# Changing a minibinder against the human PKMYT1 kinase domain

The target is the kinase domain of human membrane-associated tyrosine- and threonine-specific cdc2-inhibitory kinase (PKMYT1).

Target: FQRLSRLGHGSYGEVFKVRSKEDGRLYAVKRSMSPFRGPKDRARKLAEVGSHEKVGQHPCCVRLEQAWEEGGILYLQTELCGPSLQQHCEAWGASLPEAQVWGYLRDTLLALAHLHSQGLVHLDVKPANIFLGPRGRCKLGDFGLLVELGTAGAGEVQEGDPRYMAPELLQGSYGTAADVFSLGLTILEVACNMELPHGGEGWQQLRQGYLPPEFTAGLSSELRSVLVMMLEPDPKLRATAEALLALPVL

Starting 66-residue minibinder: EFRPRKPSRVIMRFEDEYGDIIEDMIDIEDMTEEEIREKAIEFAKNRKNFEVIFGGKRLTLEDLER

Modelled complex:
């Protein structure tokens, strides 16, 4: 690889934009900050690779190209995508046009339907993990918190970003419906240019079926109706990704 | 209580020498709109098919120089 730039940095390690010497194409390569500290640490870091393998290939999911170890450091090579939905909204600084919002909603629902049909739950759906592509398309990525229902130990499930968290997760109830709720808040945020609370009264209101009229008055009735279904507080009554995709508006 | 998001970033989009689309990002911090415009014009030098995204707009170099 020819290293072109650093896309990210943190306690997890670094992400670089690279050009492959083999095919001349661009990729993202993530590497851990330090060598593995032992077999447990190695297993934990390799879980993301296993999650990508479980997800497989889908047009609306970020593809892992390969993973390898060198000197006790894990490297993940993924397809290079455009900016995240979060980065785009931070630059745009206003409500996104609804035509764009519908496209992102549809593609992300296709990704979730793919995961959920396999008993997989993403658990970290948010604008930062949705990556924009050409012609209004997008892909869901970052499978680091992904779990397989029926095989995950309760103590091994990590919580995602609290701003997007489904209410049932506070009671330890993990299911595919949690991803639909998180996507609902994602769409609300970008369609209404609304800053989501990390906690407090506003956080609770969004989880009790409240949509702030100051921000949502401009929504089409169609998009409002879909958001109400996705943000249903009871996960047993919440619409599934597949049911949502069957709606005429989608 | 809910608040609107404020713009916090500028995206600089261009085509590199290989024909690939590049999206570089700058945090606004305390920059004025004019400072952002000036930086975008300087950044556009020697770059093909340049656009900047901020403030609900997608602007070419021609748009910036008007």

The binder's N-terminal loop lies across a largely hydrophobic patch around target M194, L206 and F215. Its strands meet the target helix carrying Q87, E90, A91 and W92, while binder D16 and D20 pair with target R19. All structures and binding outcomes here are computer predictions, not measurements.

Each mutant is compared with the working design, the best so far. Changed residues always belong to the binder.

## 1. R5N and I53N

R5 forms salt bridges with target E90 and E189, and I53 rests against target A91. The calculation strongly disfavors this mutant and finds no reliable placement for it. Losing arginine's charge pairs is a plausible cause, though the polar residue at 53 may contribute.

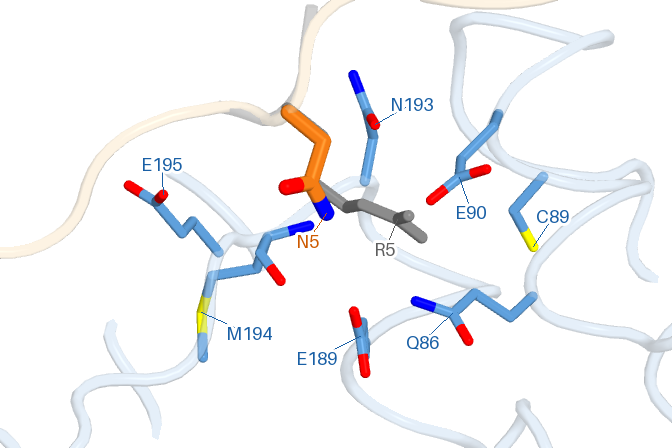
R5N near target E90, E189 and N193, with the old side chain gray, the new one orange and target residues blue. The close-ups each come from a single predicted structure, whose polar contacts are dashed; the text follows the consensus of the predictions, so the two can differ.

## 2. M25F and G56A

M25 contacts target P83 and Q87, while G56 makes a backbone hydrogen bond with target W92. The result is a predicted loss. The binder shifts, F25 meets target residues R6 through H9, and A56 lacks the backbone bond. The ring may fit poorly where methionine sat.

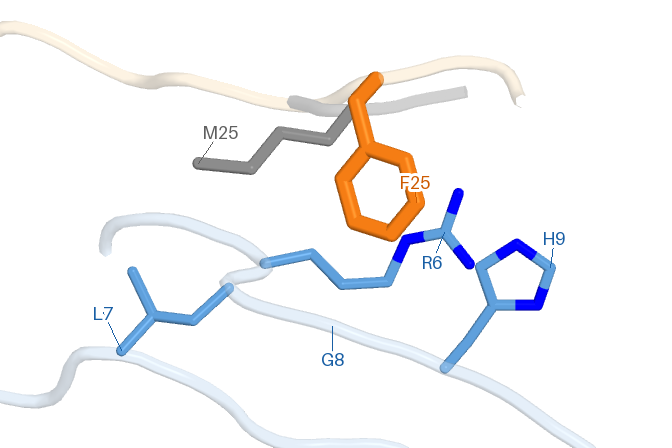
M25F by target R6, L7, G8 and H9, with the old binder overlaid on the new pose.

## 3. F2S and R3K

F2 nestles among target M194, P197, L206, F215 and their neighbors, and R3 bonds backbone to backbone with target E195. The predicted loss is large. K3 keeps that bond and adds a salt bridge, but S2 reaches only M194 and F215. Uncovering the hydrophobic patch probably outweighs the new charge pair.

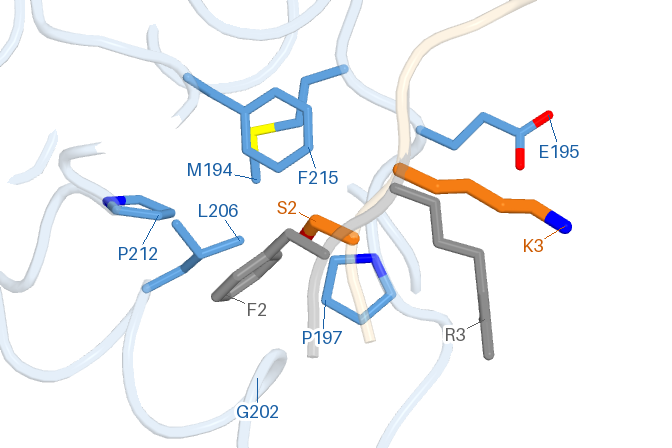
F2S and R3K with target M194, E195, L206 and F215.

## 4. P7Q and G56W

P7 lies against target G93, and G56 bonds to the backbone of target W92. The calculation disfavors the pair. Q7 hydrogen-bonds to target A91, while W56 trades its backbone bond for contact with target A94. The salt bridges to target R19 also vanish, perhaps because tryptophan's bulk nudges the binder.

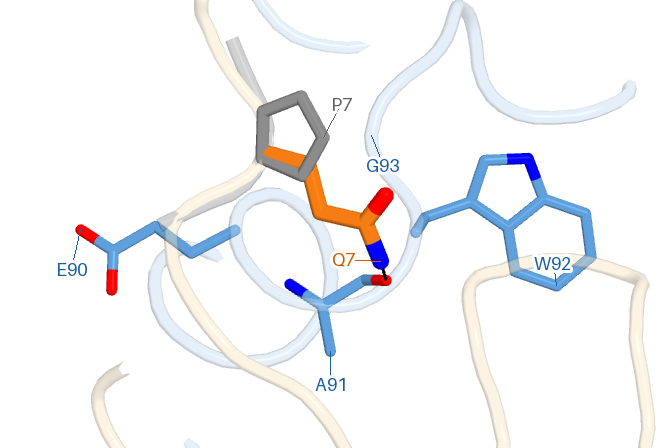
P7Q beside target E90 through G93.

## 5. P4I and R9Y

P4 touches target F215. R9, in the first strand, lies along target Q87 and A91 and forms a salt bridge with E90. This mutant is strongly disfavored by the calculation. No dependable pose emerges, so contacts cannot show which change is responsible.

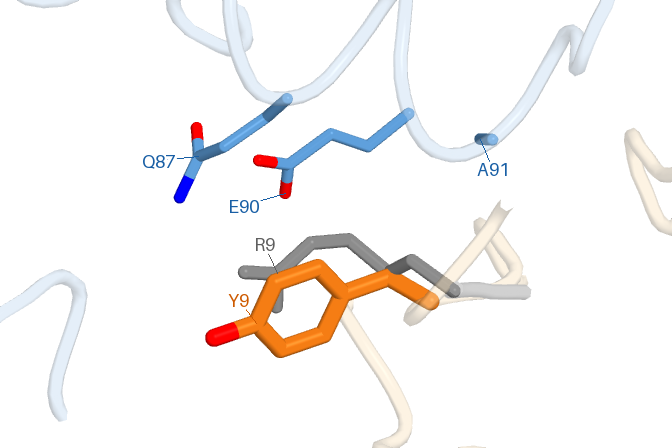
R9Y with target Q87, E90 and A91.

## 6. P7E, S8R and K57G

P7 contacts target G93, S8 bonds to the backbone of target E90, and K57 grazes target W92. Together the changes give a predicted loss. R8 gains a salt bridge to E90, but binder R5, R9 and G55 each lose backbone hydrogen bonding, which may matter more.

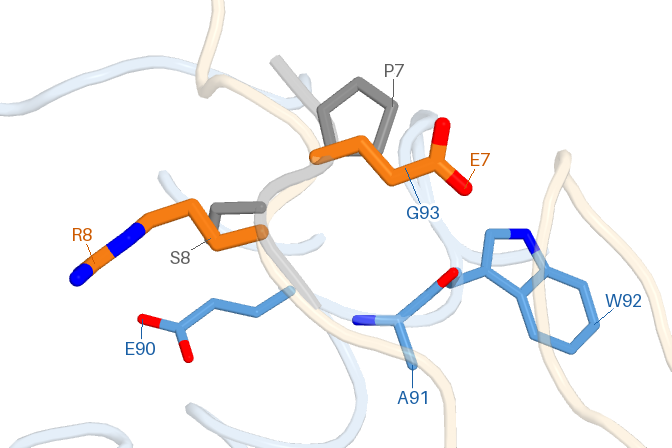
P7E and S8R along target E90 through G93.

## 7. P7V and E23Y

P7 sits against target G93, and E23, in the second strand, against target P83. The calculation favors this mutant, which becomes the working design. V7 only skims the target, while Y23 covers target G82 as well as P83. An aromatic ring plausibly suits this glycine-proline surface, though neither change is tested alone.

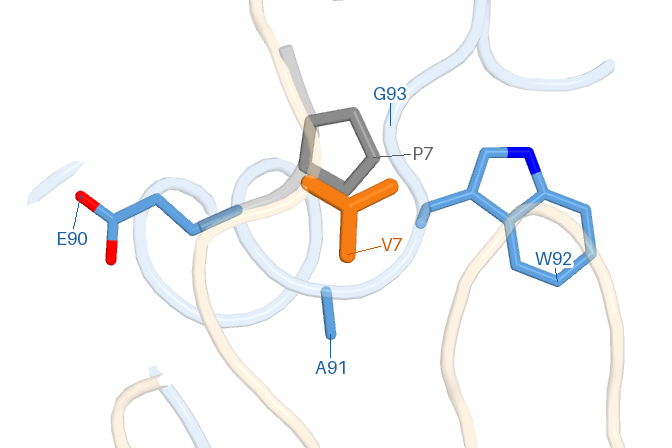
P7V beside target E90 through G93.

## 8. R9I and G56A

R9 has a salt bridge and a backbone bond to target E90, and G56 a backbone bond to target W92. A slight predicted loss follows. Both backbone bonds survive and A56 leans on W92, but the salt bridge is gone and binder M25 leaves target P83. Either loss could explain the dip.

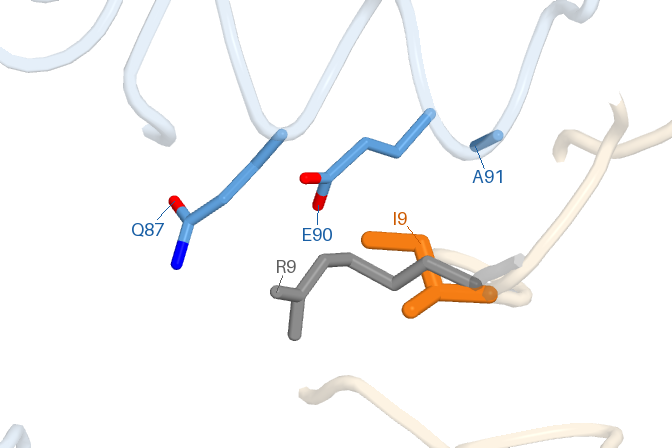
R9I with target Q87, E90 and A91.

## 9. R9I and E33D

R9 pairs with target E90, whereas E33, in the binder's helix, has no lasting target contact. Here the predicted loss is large. I9 stays against the target helix but loses both the salt bridge and the backbone bond. That may contribute, but the contacts do not clearly explain so steep a drop.

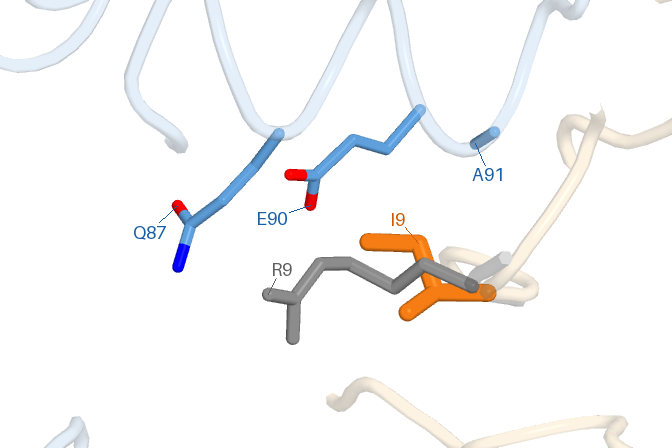
R9I facing target Q87, E90 and A91.

## 10. P4I, S8H and I11Q

P4 touches target F215, S8 bonds to the backbone of target E90, and I11 contacts target P83 and A91. The calculation strongly disfavors the combination and cannot place it reliably. Glutamine may suit I11's nonpolar surroundings poorly, although P4I also appears in mutant 5, which likewise lacks a pose.

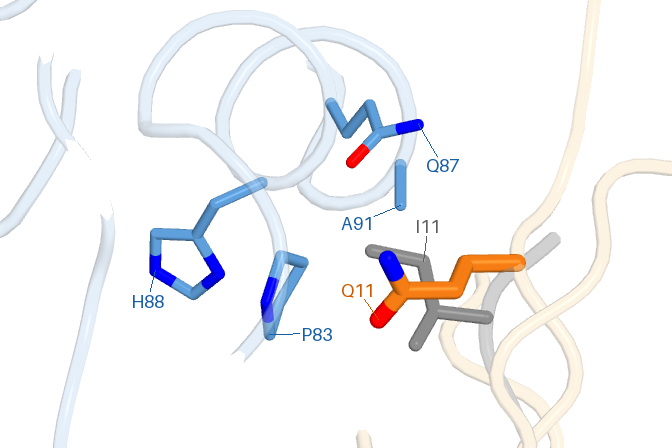
I11Q among target P83, Q87, H88 and A91.

## 11. E1G, R9I and I53T

E1 hydrogen-bonds to target G202 beside the like-charged target E201. R9 pairs with target E90, and I53 now touches target W92. The outcome is a large predicted loss. T53 contacts target A91 and W92, but G1 disengages, I9 loses the polar links to E90, and binder R5 loses its bridge to target E189. These losses may add up.

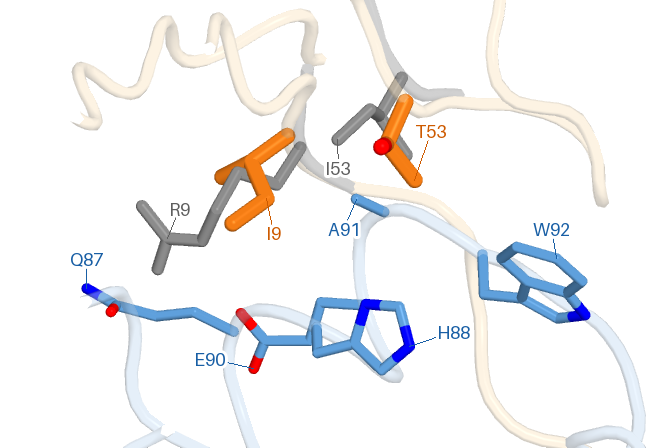
R9I and I53T near target Q87, E90, A91 and W92.

## 12. P4R and G56A

P4 rests on target F215, and G56 bonds to the backbone of target W92. The pair gives a slight predicted gain and is carried forward. Both interactions persist, while R4 adds a hydrogen bond to the backbone of target E214 and A56 settles against W92. Either addition could help.

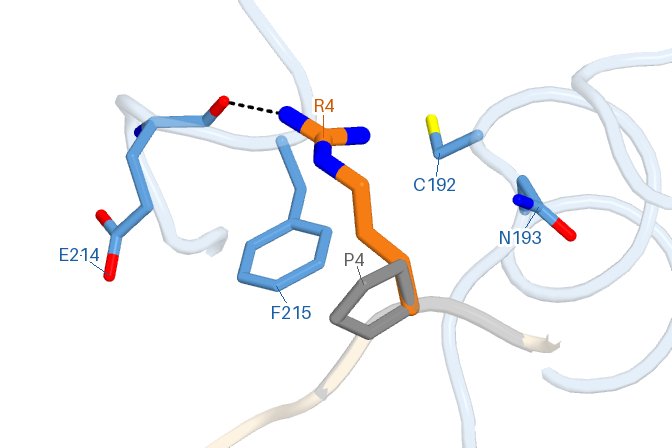
P4R near target N193, E214 and F215.

## 13. R9I and F54Y

R9 pairs with target E90, and F54, in the third strand, brushes target A91. This mutant is disfavored by the calculation. Y54 remains just as peripheral, and I9 keeps the backbone bond, leaving the missing salt bridge as a possible cause.

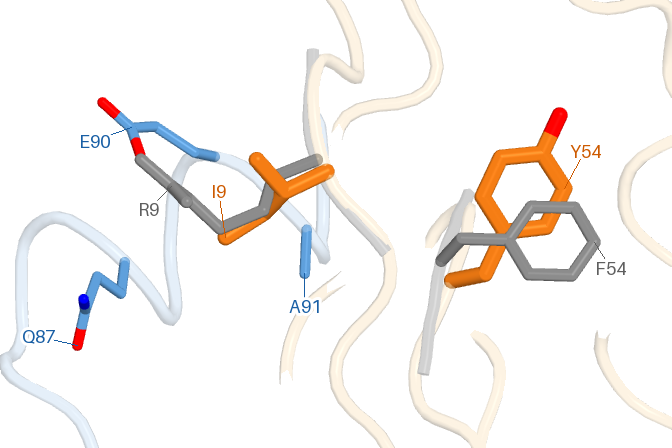
R9I and F54Y with target Q87, E90 and A91.

## 14. V52A, I53T and F54Y

Along the third strand, V52 has no lasting target contact, I53 touches target W92, and F54 grazes target A91. The result is a predicted gain, and all three changes enter the working design. T53 reaches both A91 and W92, while A52 and Y54 add no contacts. Binder V7 now meets target A91 and binder I11 meets target Q87, suggesting that the sheet seats more closely.

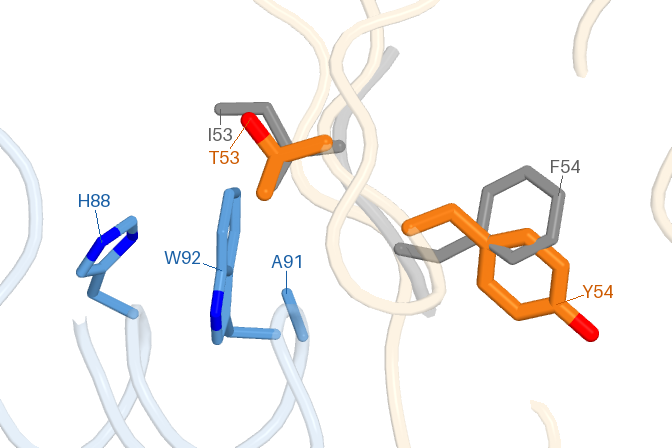
I53T and F54Y by target H88, A91 and W92.

## 15. R9I, M25E and F50L

R9 pairs with target E90, M25 lies on target P83 and Q87, and F50 makes no sustained contact. The calculation disfavors this set. E25 hydrogen-bonds to Q87 but sits near E90 just as position 9 loses its positive charge, so repulsion may contribute.

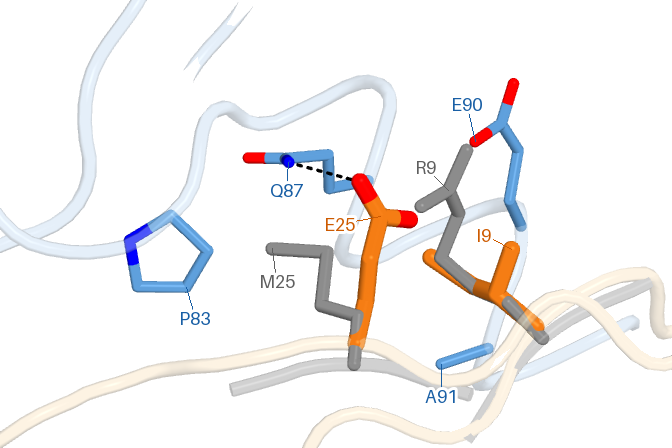
R9I and M25E with target P83, Q87, E90 and A91.

## 16. M25E and R66Q

M25 contacts target P83 and Q87, while the terminal R66 has no regular partner on the target. There is a slight predicted loss. E25 only brushes Q87 and Q66 stays uninvolved, so losing methionine's packing is the likelier cost.

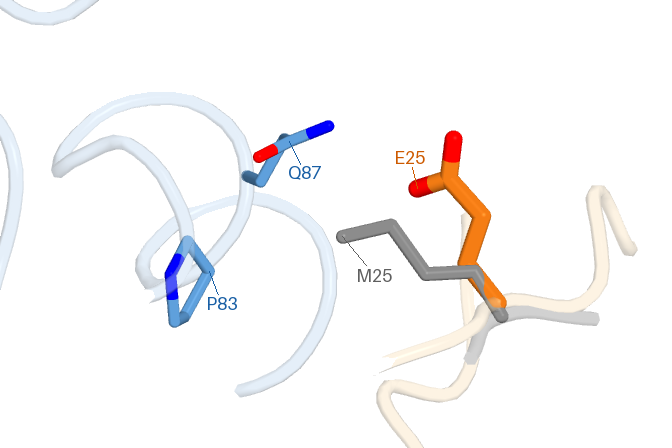
M25E beside target P83 and Q87.

## 17. R9I and G55A

R9 pairs with target E90, and G55 bonds to the backbone of target A91. The prediction is essentially unchanged, and the working design stays. A55 keeps its bond, while I9 loses both polar links to E90. Mutant 9 loses the same links, so their absence alone cannot explain its large drop.

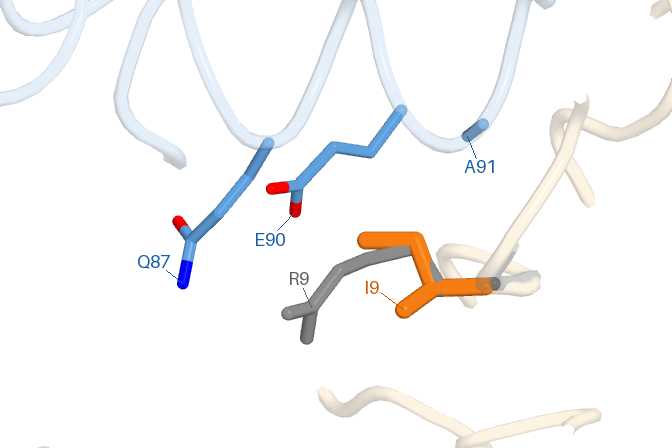
R9I against target Q87, E90 and A91.

## The final design and what the target wants

Mutant 14 is the best overall, a large predicted gain over the start. It carries P4R, P7V, E23Y, V52A, I53T, F54Y and G56A.

Final sequence: EFRRRKVSRVIMRFEDEYGDIIYDMIDIEDMTEEEIREKAIEFAKNRKNFEATYGAKRLTLEDLER

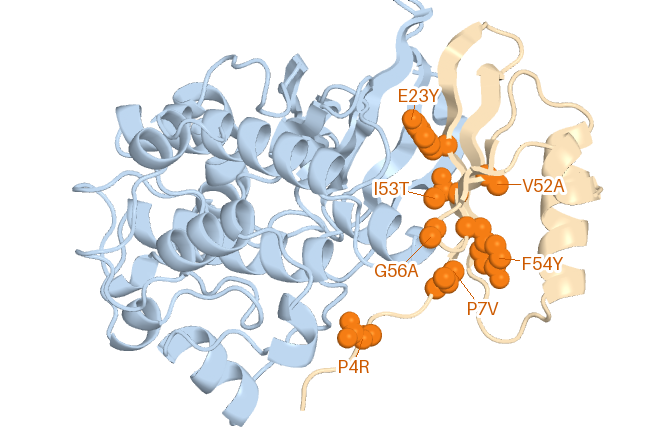
The final complex, with the target pale blue, the binder pale orange and side chains that differ from the start as orange spheres.

Because every mutant combines changes, preferences at single positions are inferences. In the binder's N-terminal loop, the predictions favor aromatic F2 on the patch around target M194 and F215, positive R5 near target E189, and R4 reaching the backbone of target E214.

Along the target helix, they favor nonpolar side chains at binder positions 7, 11 and 25, threonine at 53 alongside A52 and Y54, and small residues at 55 and 56 that preserve backbone bonds to target A91 and W92. Arginine is the safer choice at binder position 9, since mutants with isoleucine range from neutral to strongly disfavored. The best design also lays Y23 over target G82 and P83, and keeps the untested acidic D16 and D20 beside target R19.

The predictions argue against combinations that shrink binder F2 or R5 to small polar residues, put isoleucine at 4 or glutamine at 11, place a bulky ring at 25 or 56, or bring an acid to 25. They also suggest that an extra salt bridge is a poor trade for hydrophobic contact or backbone hydrogen bonds.